# Side-chain swaps in a nanobody against a MoaD/ThiS family protein

The target, a MoaD/ThiS family protein from Chloroflexota: MKIEVNLVAAYKLIAQKGRLTLELPEKSSVHDVIKAVVKTAPALKSHWLEKDGSPSQQLHPFLNGDDVSTLSEGLNTCLETGDSLEFIPPLSGG

The starting nanobody, numbered sequentially along its chain: DVQLVESGGGLVQPGGSLRLSCAASGDTSRIVLYGWYRQAPGKQRELVATIEKGGTTAYADSVKGRFTISRDNAKNTVYLQMNSLRPEDTAVYYCNAYSISDSGRLYEYWGQGTLVTVSS

Folding the sequences together gives this model.
């Protein structure tokens, strides 16, 4: 299945590209997309993953415009062909 | 709803400076991220600089040390100070913003752009 990924702001600059189309197995999750993007753009690894390989709690993906943290399955939410994910840097003050 | 209006573009010689402004109006209290983008003729639009609600900035490598993004919260205005301008900085410059609603819904807004021409 094909998933659109949009990297916003600092993530776009770190990855040196803003839009990715990923080919993933059926029933892949948001978590699977995070791993696939890091594989394609390794410079994002230290920003998106903890040392144990788990996604950073400061990572805020939006699935079709909705904050994934508001979905019942969170990062385990399964995706469908044509879904779009947007990744925006943390919003906390500096 | 949010509207963004850019100003400050014009013709400048290489080595010169310009300051772009982006005035935001409407429901600006939910804006979490502003950005400046540019598009040169025949090229794809590229990110130039961003500023987060908390003040953290990021810059494209091509403009680091020459451009500064800043904001004035009282005026709901974002600025791009462009110094040491080069012919390759010639582009239409666009203001961009993201907002997040109370329900976690992401919205994106664009201005209409302002032209910057750097030529000798």

Every structure and outcome here was computed, and none was tested at the bench.

1. Carrying L33H/L106I, the binder was predicted to bind far more weakly than the starting template. Its L33, in CDR1, had rested against target A9. Its L106, in CDR3, had nestled among target F62, G65, E86 and I88, with a backbone hydrogen bond to G65. The mutant could not be placed reliably, but branching nearer the backbone may have spoiled that fit.

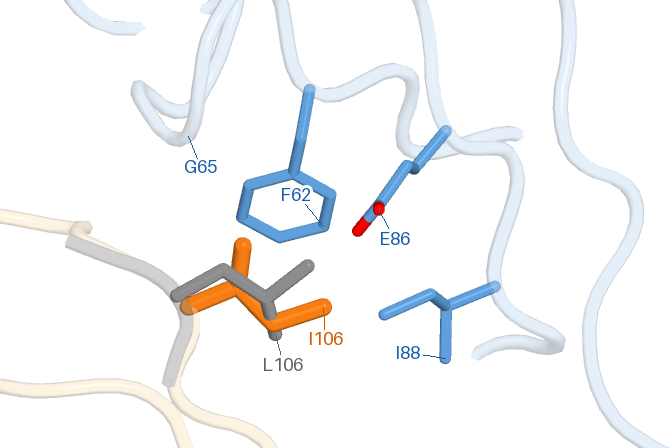
L106I beside target F62, G65, E86 and I88, with the old side chain gray, the new one orange and target residues blue. Here and below, any dashes link polar atoms that lie close in one sampled model; a bond that most other predictions lack is treated as absent in the text.

2. With L33Y/G104L adopted, the model expected the target to be held more tightly. The tyrosine reached past target A9 to I88, P89 and L91 and hydrogen-bonded to the backbone of P89 and P90. In CDR3, L104 kept the backbone bond to target D67 and added packing against D67 and T70. Elsewhere, binder Y37 and E52 gained hydrogen bonds to target K12 and S92, respectively, while binder A58 slipped from target A10. Either larger side chain could have helped, and this mutant became the template.

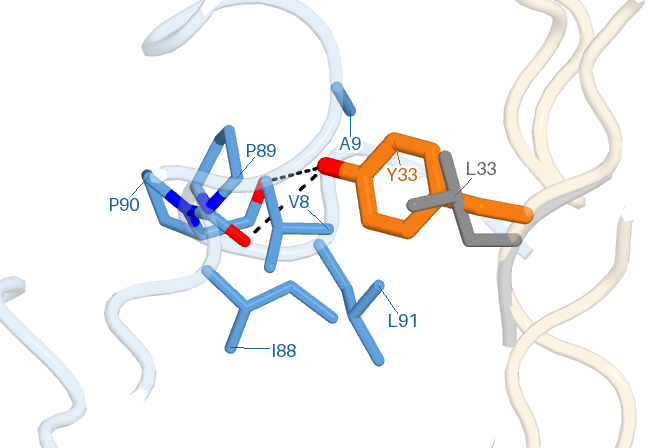
L33Y with target V8, A9, I88, P89, P90 and L91.

3. Think of E52L/I100Y as a large predicted downgrade to binding. No dependable complex emerged. Leucine could not make the hydrogen bonds that E52, in CDR2, had offered target S92, and tyrosine may have been too bulky where I100, in CDR3, had met target F62.

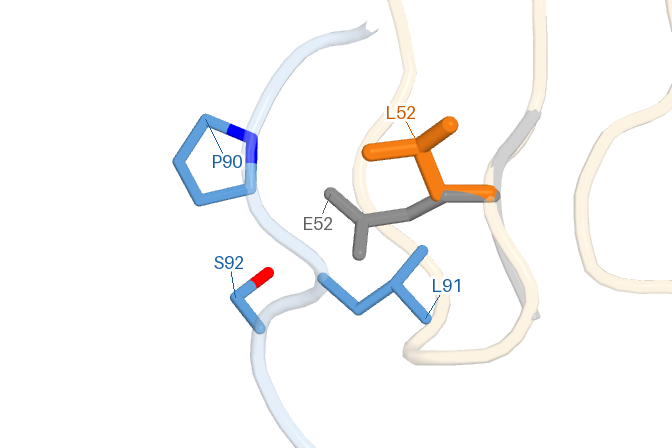
E52L laid onto the template's pose, near target P90, L91 and S92.

4. Carrying G54I/L106R, the binder was greatly impaired in predicted binding, and its position became uncertain. G54, in CDR2, had only grazed target S92. Arginine at 106 might have paired with target E86, but it also put a charge where leucine had covered the ring of target F62.

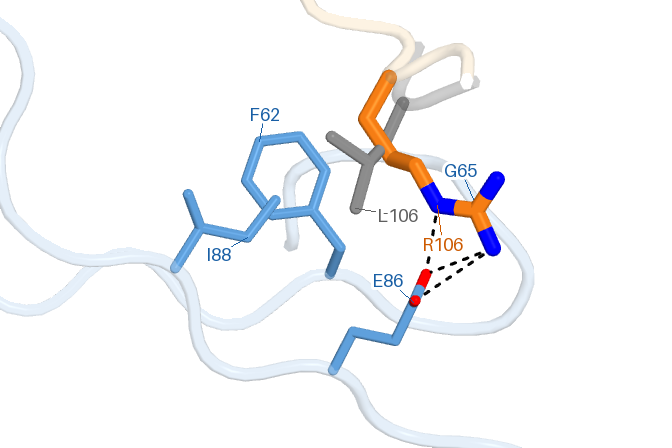
L106R with target F62, G65, E86 and I88.

5. Once R105N/L106F was adopted, the computed hold on the target was far weaker, with no trustworthy pose. In CDR3, R105 had formed a salt bridge with target D66, lain against G65 and hydrogen-bonded to the backbone of N64. Asparagine lacked that charge and reach, while phenylalanine kept position 106 hydrophobic but changed its shape.

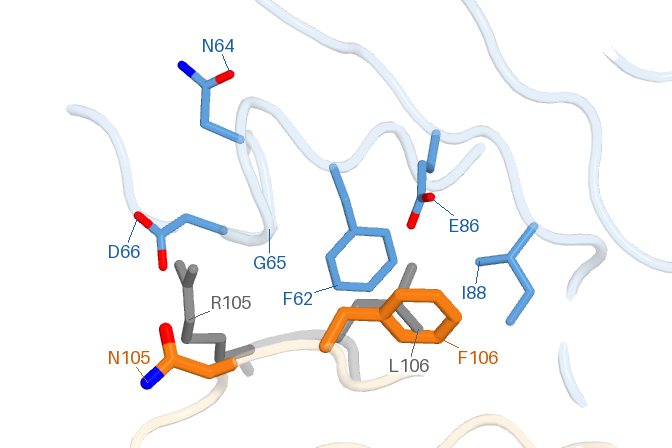
R105N/L106F laid onto the template's pose, with target F62, N64, G65, D66, E86 and I88.

6. T56N/L104G amounted to a predicted downgrade. In CDR2, N56 merely brushed target S92, to which threonine had hydrogen-bonded. The restored glycine kept the backbone bond to target D67 but gave up the packing against D67 and T70. That suggested the leucine was useful, although the lost hydrogen bond could also explain the drop.

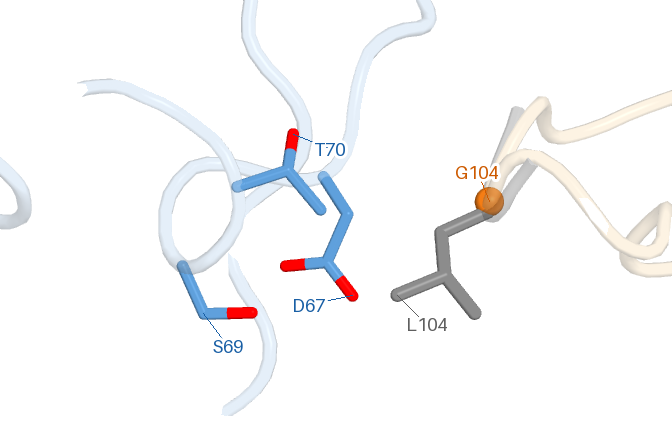
L104G with target D67, S69 and T70.

7. Carrying Y33N/S103T, the binder was improved in predicted binding. N33 gave up the tyrosine's packing and hydrogen bonds and hardly reached target A9. T103, in CDR3, skimmed target T70 just as serine had. Binder E52 lost its bonds to target S92, while binder Y98 gained packing against target I88. The contacts did not readily explain the gain, but both swaps passed into the template.

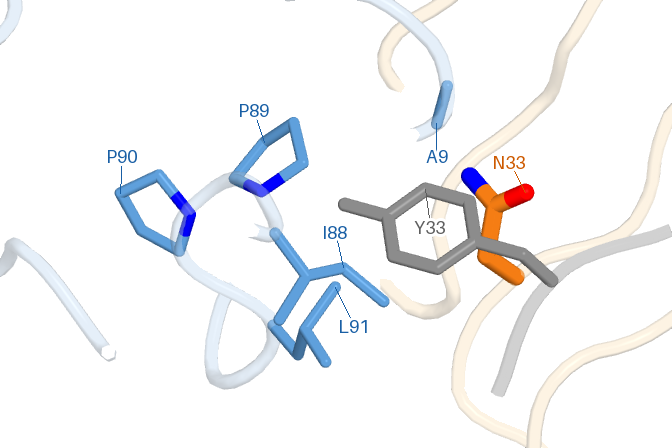
Y33N with target A9, I88, P89, P90 and L91.

8. With E52Y/G54H in place, the target was expected to be held much more weakly. Binder E52 had by now been only lightly touching target A10, P89 and P90, and binder G54 had just reached target G93. No clear binding mode survived, perhaps because the added rings crowded CDR2 against the target's tail.

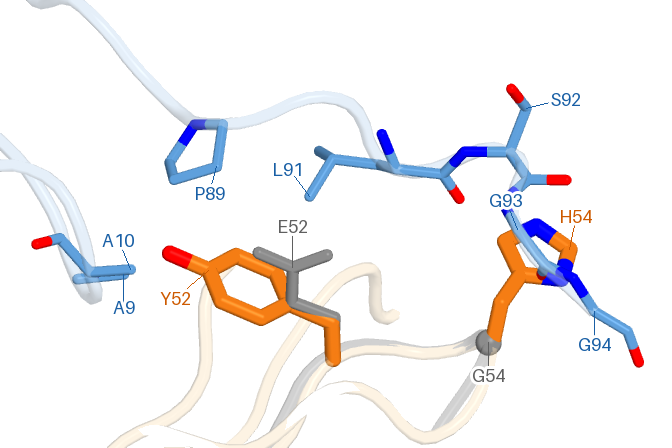
E52Y/G54H laid onto the template's pose, with target A9, A10, P89 and L91 through G94.

9. Think of V32I/R105H as a steep downgrade in modelled binding. In CDR1, I32 added target I88 to valine's contact with L91. Binder L106 also gained target I88, while binder Y98 lost it. H105 hydrogen-bonded to target D66 and the backbone of G65, but the salt bridge and the bond to N64 were gone. A mostly neutral histidine was probably a poor substitute beside aspartate, though V32I may have contributed.

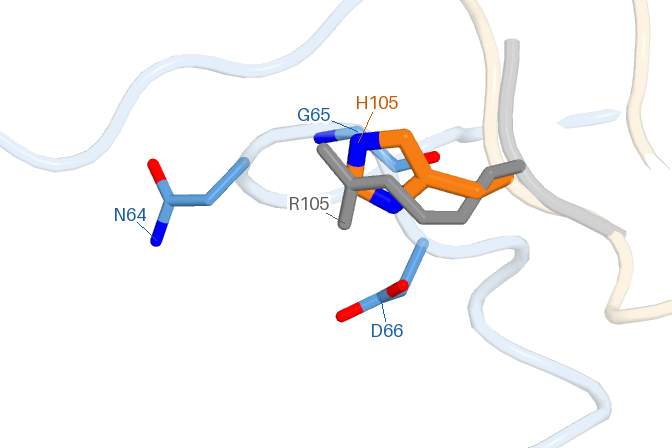
R105H with target N64, G65 and D66.

10. Carrying G54L/Y98L, the binder was predicted to bind much less well and found no settled position. Y98, in CDR3, had spanned target V8 and I88, and leucine may have been too short to cover both. The other swap put bulk where glycine had skirted target G93.

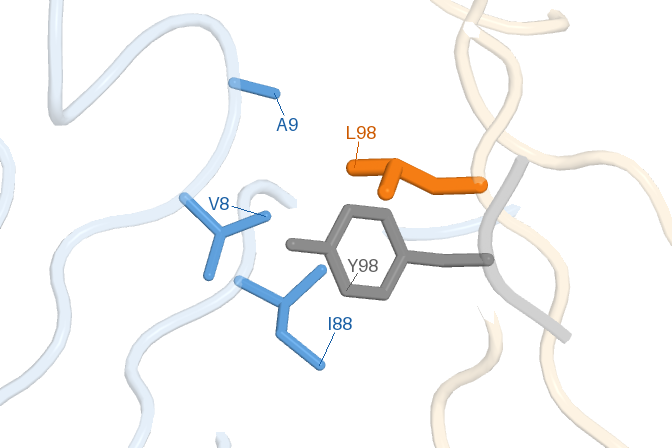
Y98L with target V8, A9 and I88.

11. With A58L/R105H adopted, the predicted grip was far weaker and the pose unreliable. A58, in CDR2, had made only glancing contact with helical target residues A10 and L13. Histidine again removed the arginine that paired with target D66, and a second poor result with a different partner strengthened the case for that charge.

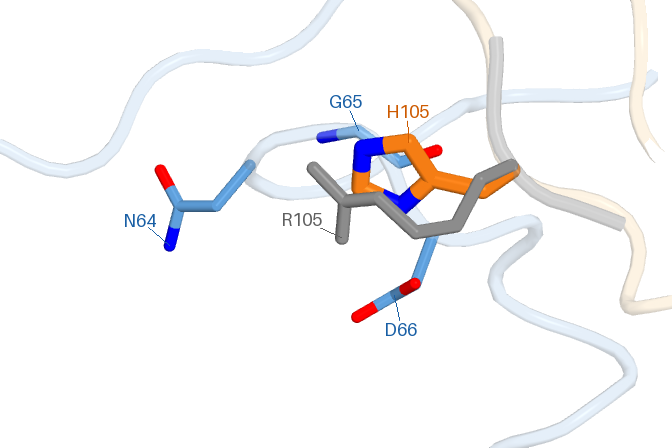
R105H beside target N64, G65 and D66.

12. Y59R/I100S was a major downgrade in computed binding, leaving no convincing complex. Binder Y59, in CDR2, had scarcely met target L13, whereas binder I100 had lain against target F62 and L91. A small, polar serine would likely have left those hydrophobic side chains poorly covered.

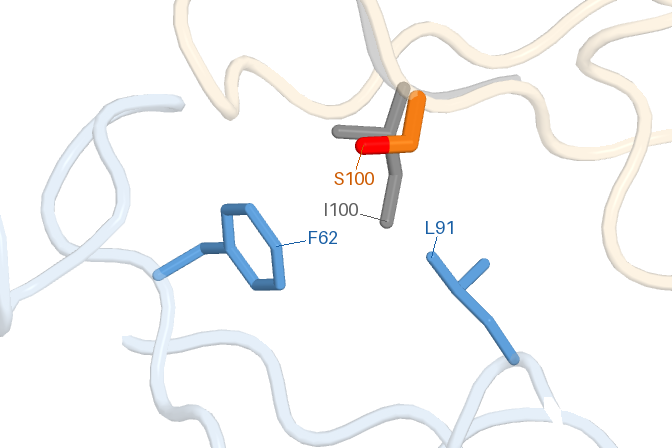
I100S with target F62 and L91.

13. Carrying V32L/L106H, the binder was severely impaired in predicted binding. Its V32 had leaned on target L91, and its L106 on target F62 and E86. A polar ring may have suited F62 badly, but without a credible pose the two swaps could not be told apart.

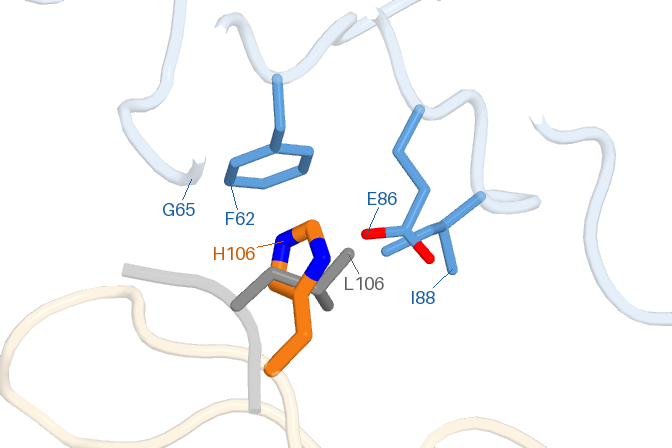
L106H with target F62, G65, E86 and I88.

14. With E52M/I100L adopted, the model expected a much looser hold and could not place the binder with confidence. Methionine removed the binder's charge near target P89 and P90. Leucine kept the size of I100 but moved its branch, so shape may have mattered against target F62 and L91.

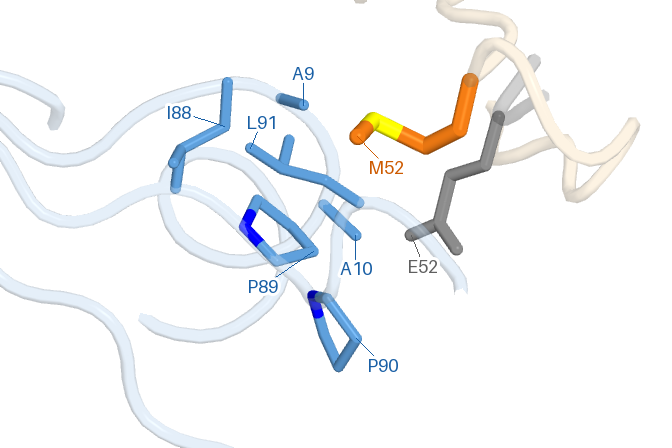
E52M with target A9, A10, I88, P89, P90 and L91.

15. Think of Y59S/Y98V as a large downgrade to predicted binding. Both swaps stripped an aromatic ring from the binder, and the pose became doubtful. Y59 had been peripheral to target L13, so the likelier cost was at 98, where valine had even less reach than leucine toward target V8 and I88.

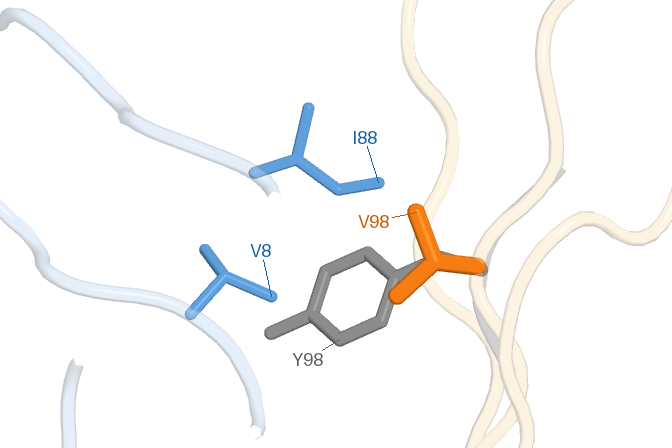
Y98V with target V8 and I88.

16. Carrying A58H/I100V, the binder was predicted to bind better. H58 settled against target A10, which alanine had only brushed. V100 kept the contacts with target F62 and L91 and, like isoleucine, branched next to the backbone. The added packing was a plausible cause, though neither swap was tested alone. This mutant became the template.

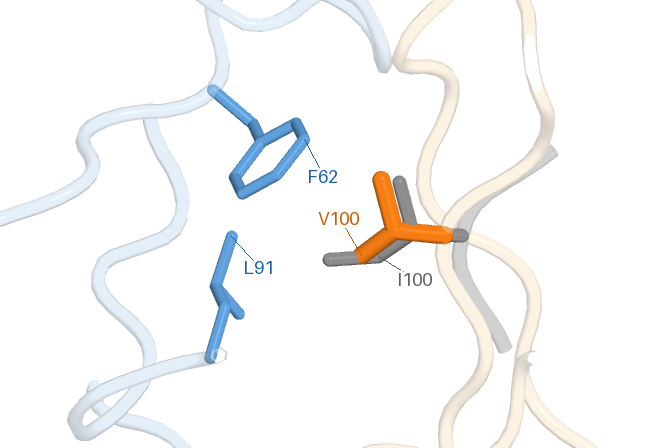
I100V with target F62 and L91.

17. With E52D/Y59H adopted, the target was expected to be held more weakly. Binder E52 had come to rest against target P89, and aspartate, one carbon shorter, made no lasting contact. H59 touched target L13 as faintly as tyrosine had. The visible loss therefore pointed to reach at 52, since the charge was unchanged.

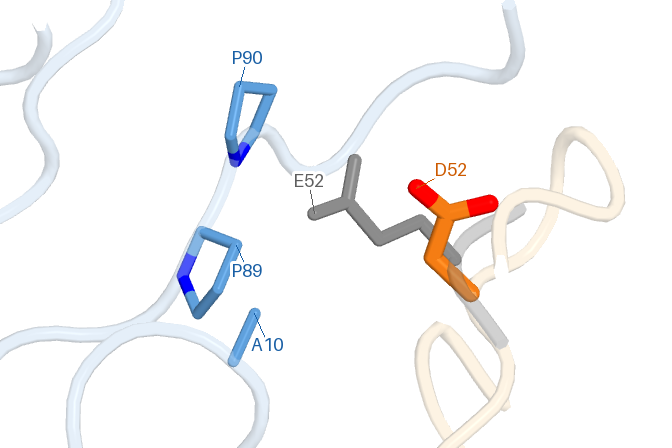
E52D with target A10, P89 and P90.

18. G54P/L106H was a large predicted downgrade, with no reliable arrangement of the two proteins. Proline would have stiffened CDR2 where glycine had skimmed target S92, G93 and G94. Histidine again replaced the leucine that had lain against target F62 and E86, so the template stayed as it was.

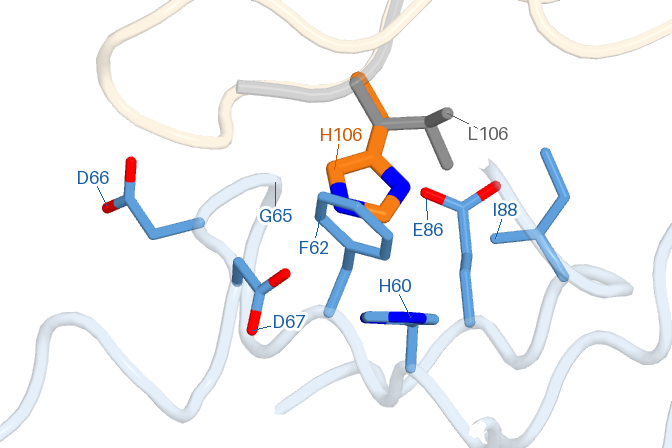
L106H laid onto the template's pose, with target H60, F62, G65, D66, D67, E86 and I88.

The best design was mutant 16, which differed from the start by L33N/A58H/I100V/S103T/G104L. It was predicted to bind far better than the starting nanobody, with a confidently modelled interface.

Its sequence: DVQLVESGGGLVQPGGSLRLSCAASGDTSRIVNYGWYRQAPGKQRELVATIEKGGTTHYADSVKGRFTISRDNAKNTVYLQMNSLRPEDTAVYYCNAYSVSDTLRLYEYWGQGTLVTVSS

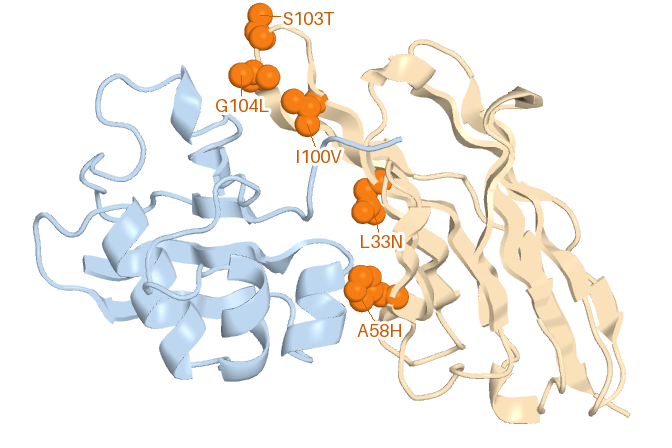
The final complex, with the target pale blue, the binder pale orange and the side chains that differ from the start as orange spheres.

So what did this target want? Because the swaps came in pairs, each preference is an inference. The predictions favored a CDR3 lying along the target's G65–D67 loop, with backbone hydrogen bonds from binder 104 and 106. They favored leucine at 104 against target D67 and T70, arginine at 105 for target D66, and leucine at 106 against target F62 and E86. Beside these, they favored tyrosine at 98 across target V8 and I88, valine or isoleucine at 100 against target F62 and L91, and valine at 32 against target L91.

Around the target's A9–L13 stretch, the favored binder had framework Y37 hydrogen-bonding to K12, L47 covering A9, K12 and L13, T50 against A9 and H58 against A10, though the first three were never varied. Glutamate at 52 supplied the reach to target P89. Position 33 did not need extensive contacts, since asparagine served there.

The predictions argued against replacing binder L106, removing the charge at 105, shrinking Y98, or putting tyrosine, serine or leucine at 100. Every mutant that altered E52, G54 or Y59 also fared worse, so even a residue with little target contact was not necessarily free to change.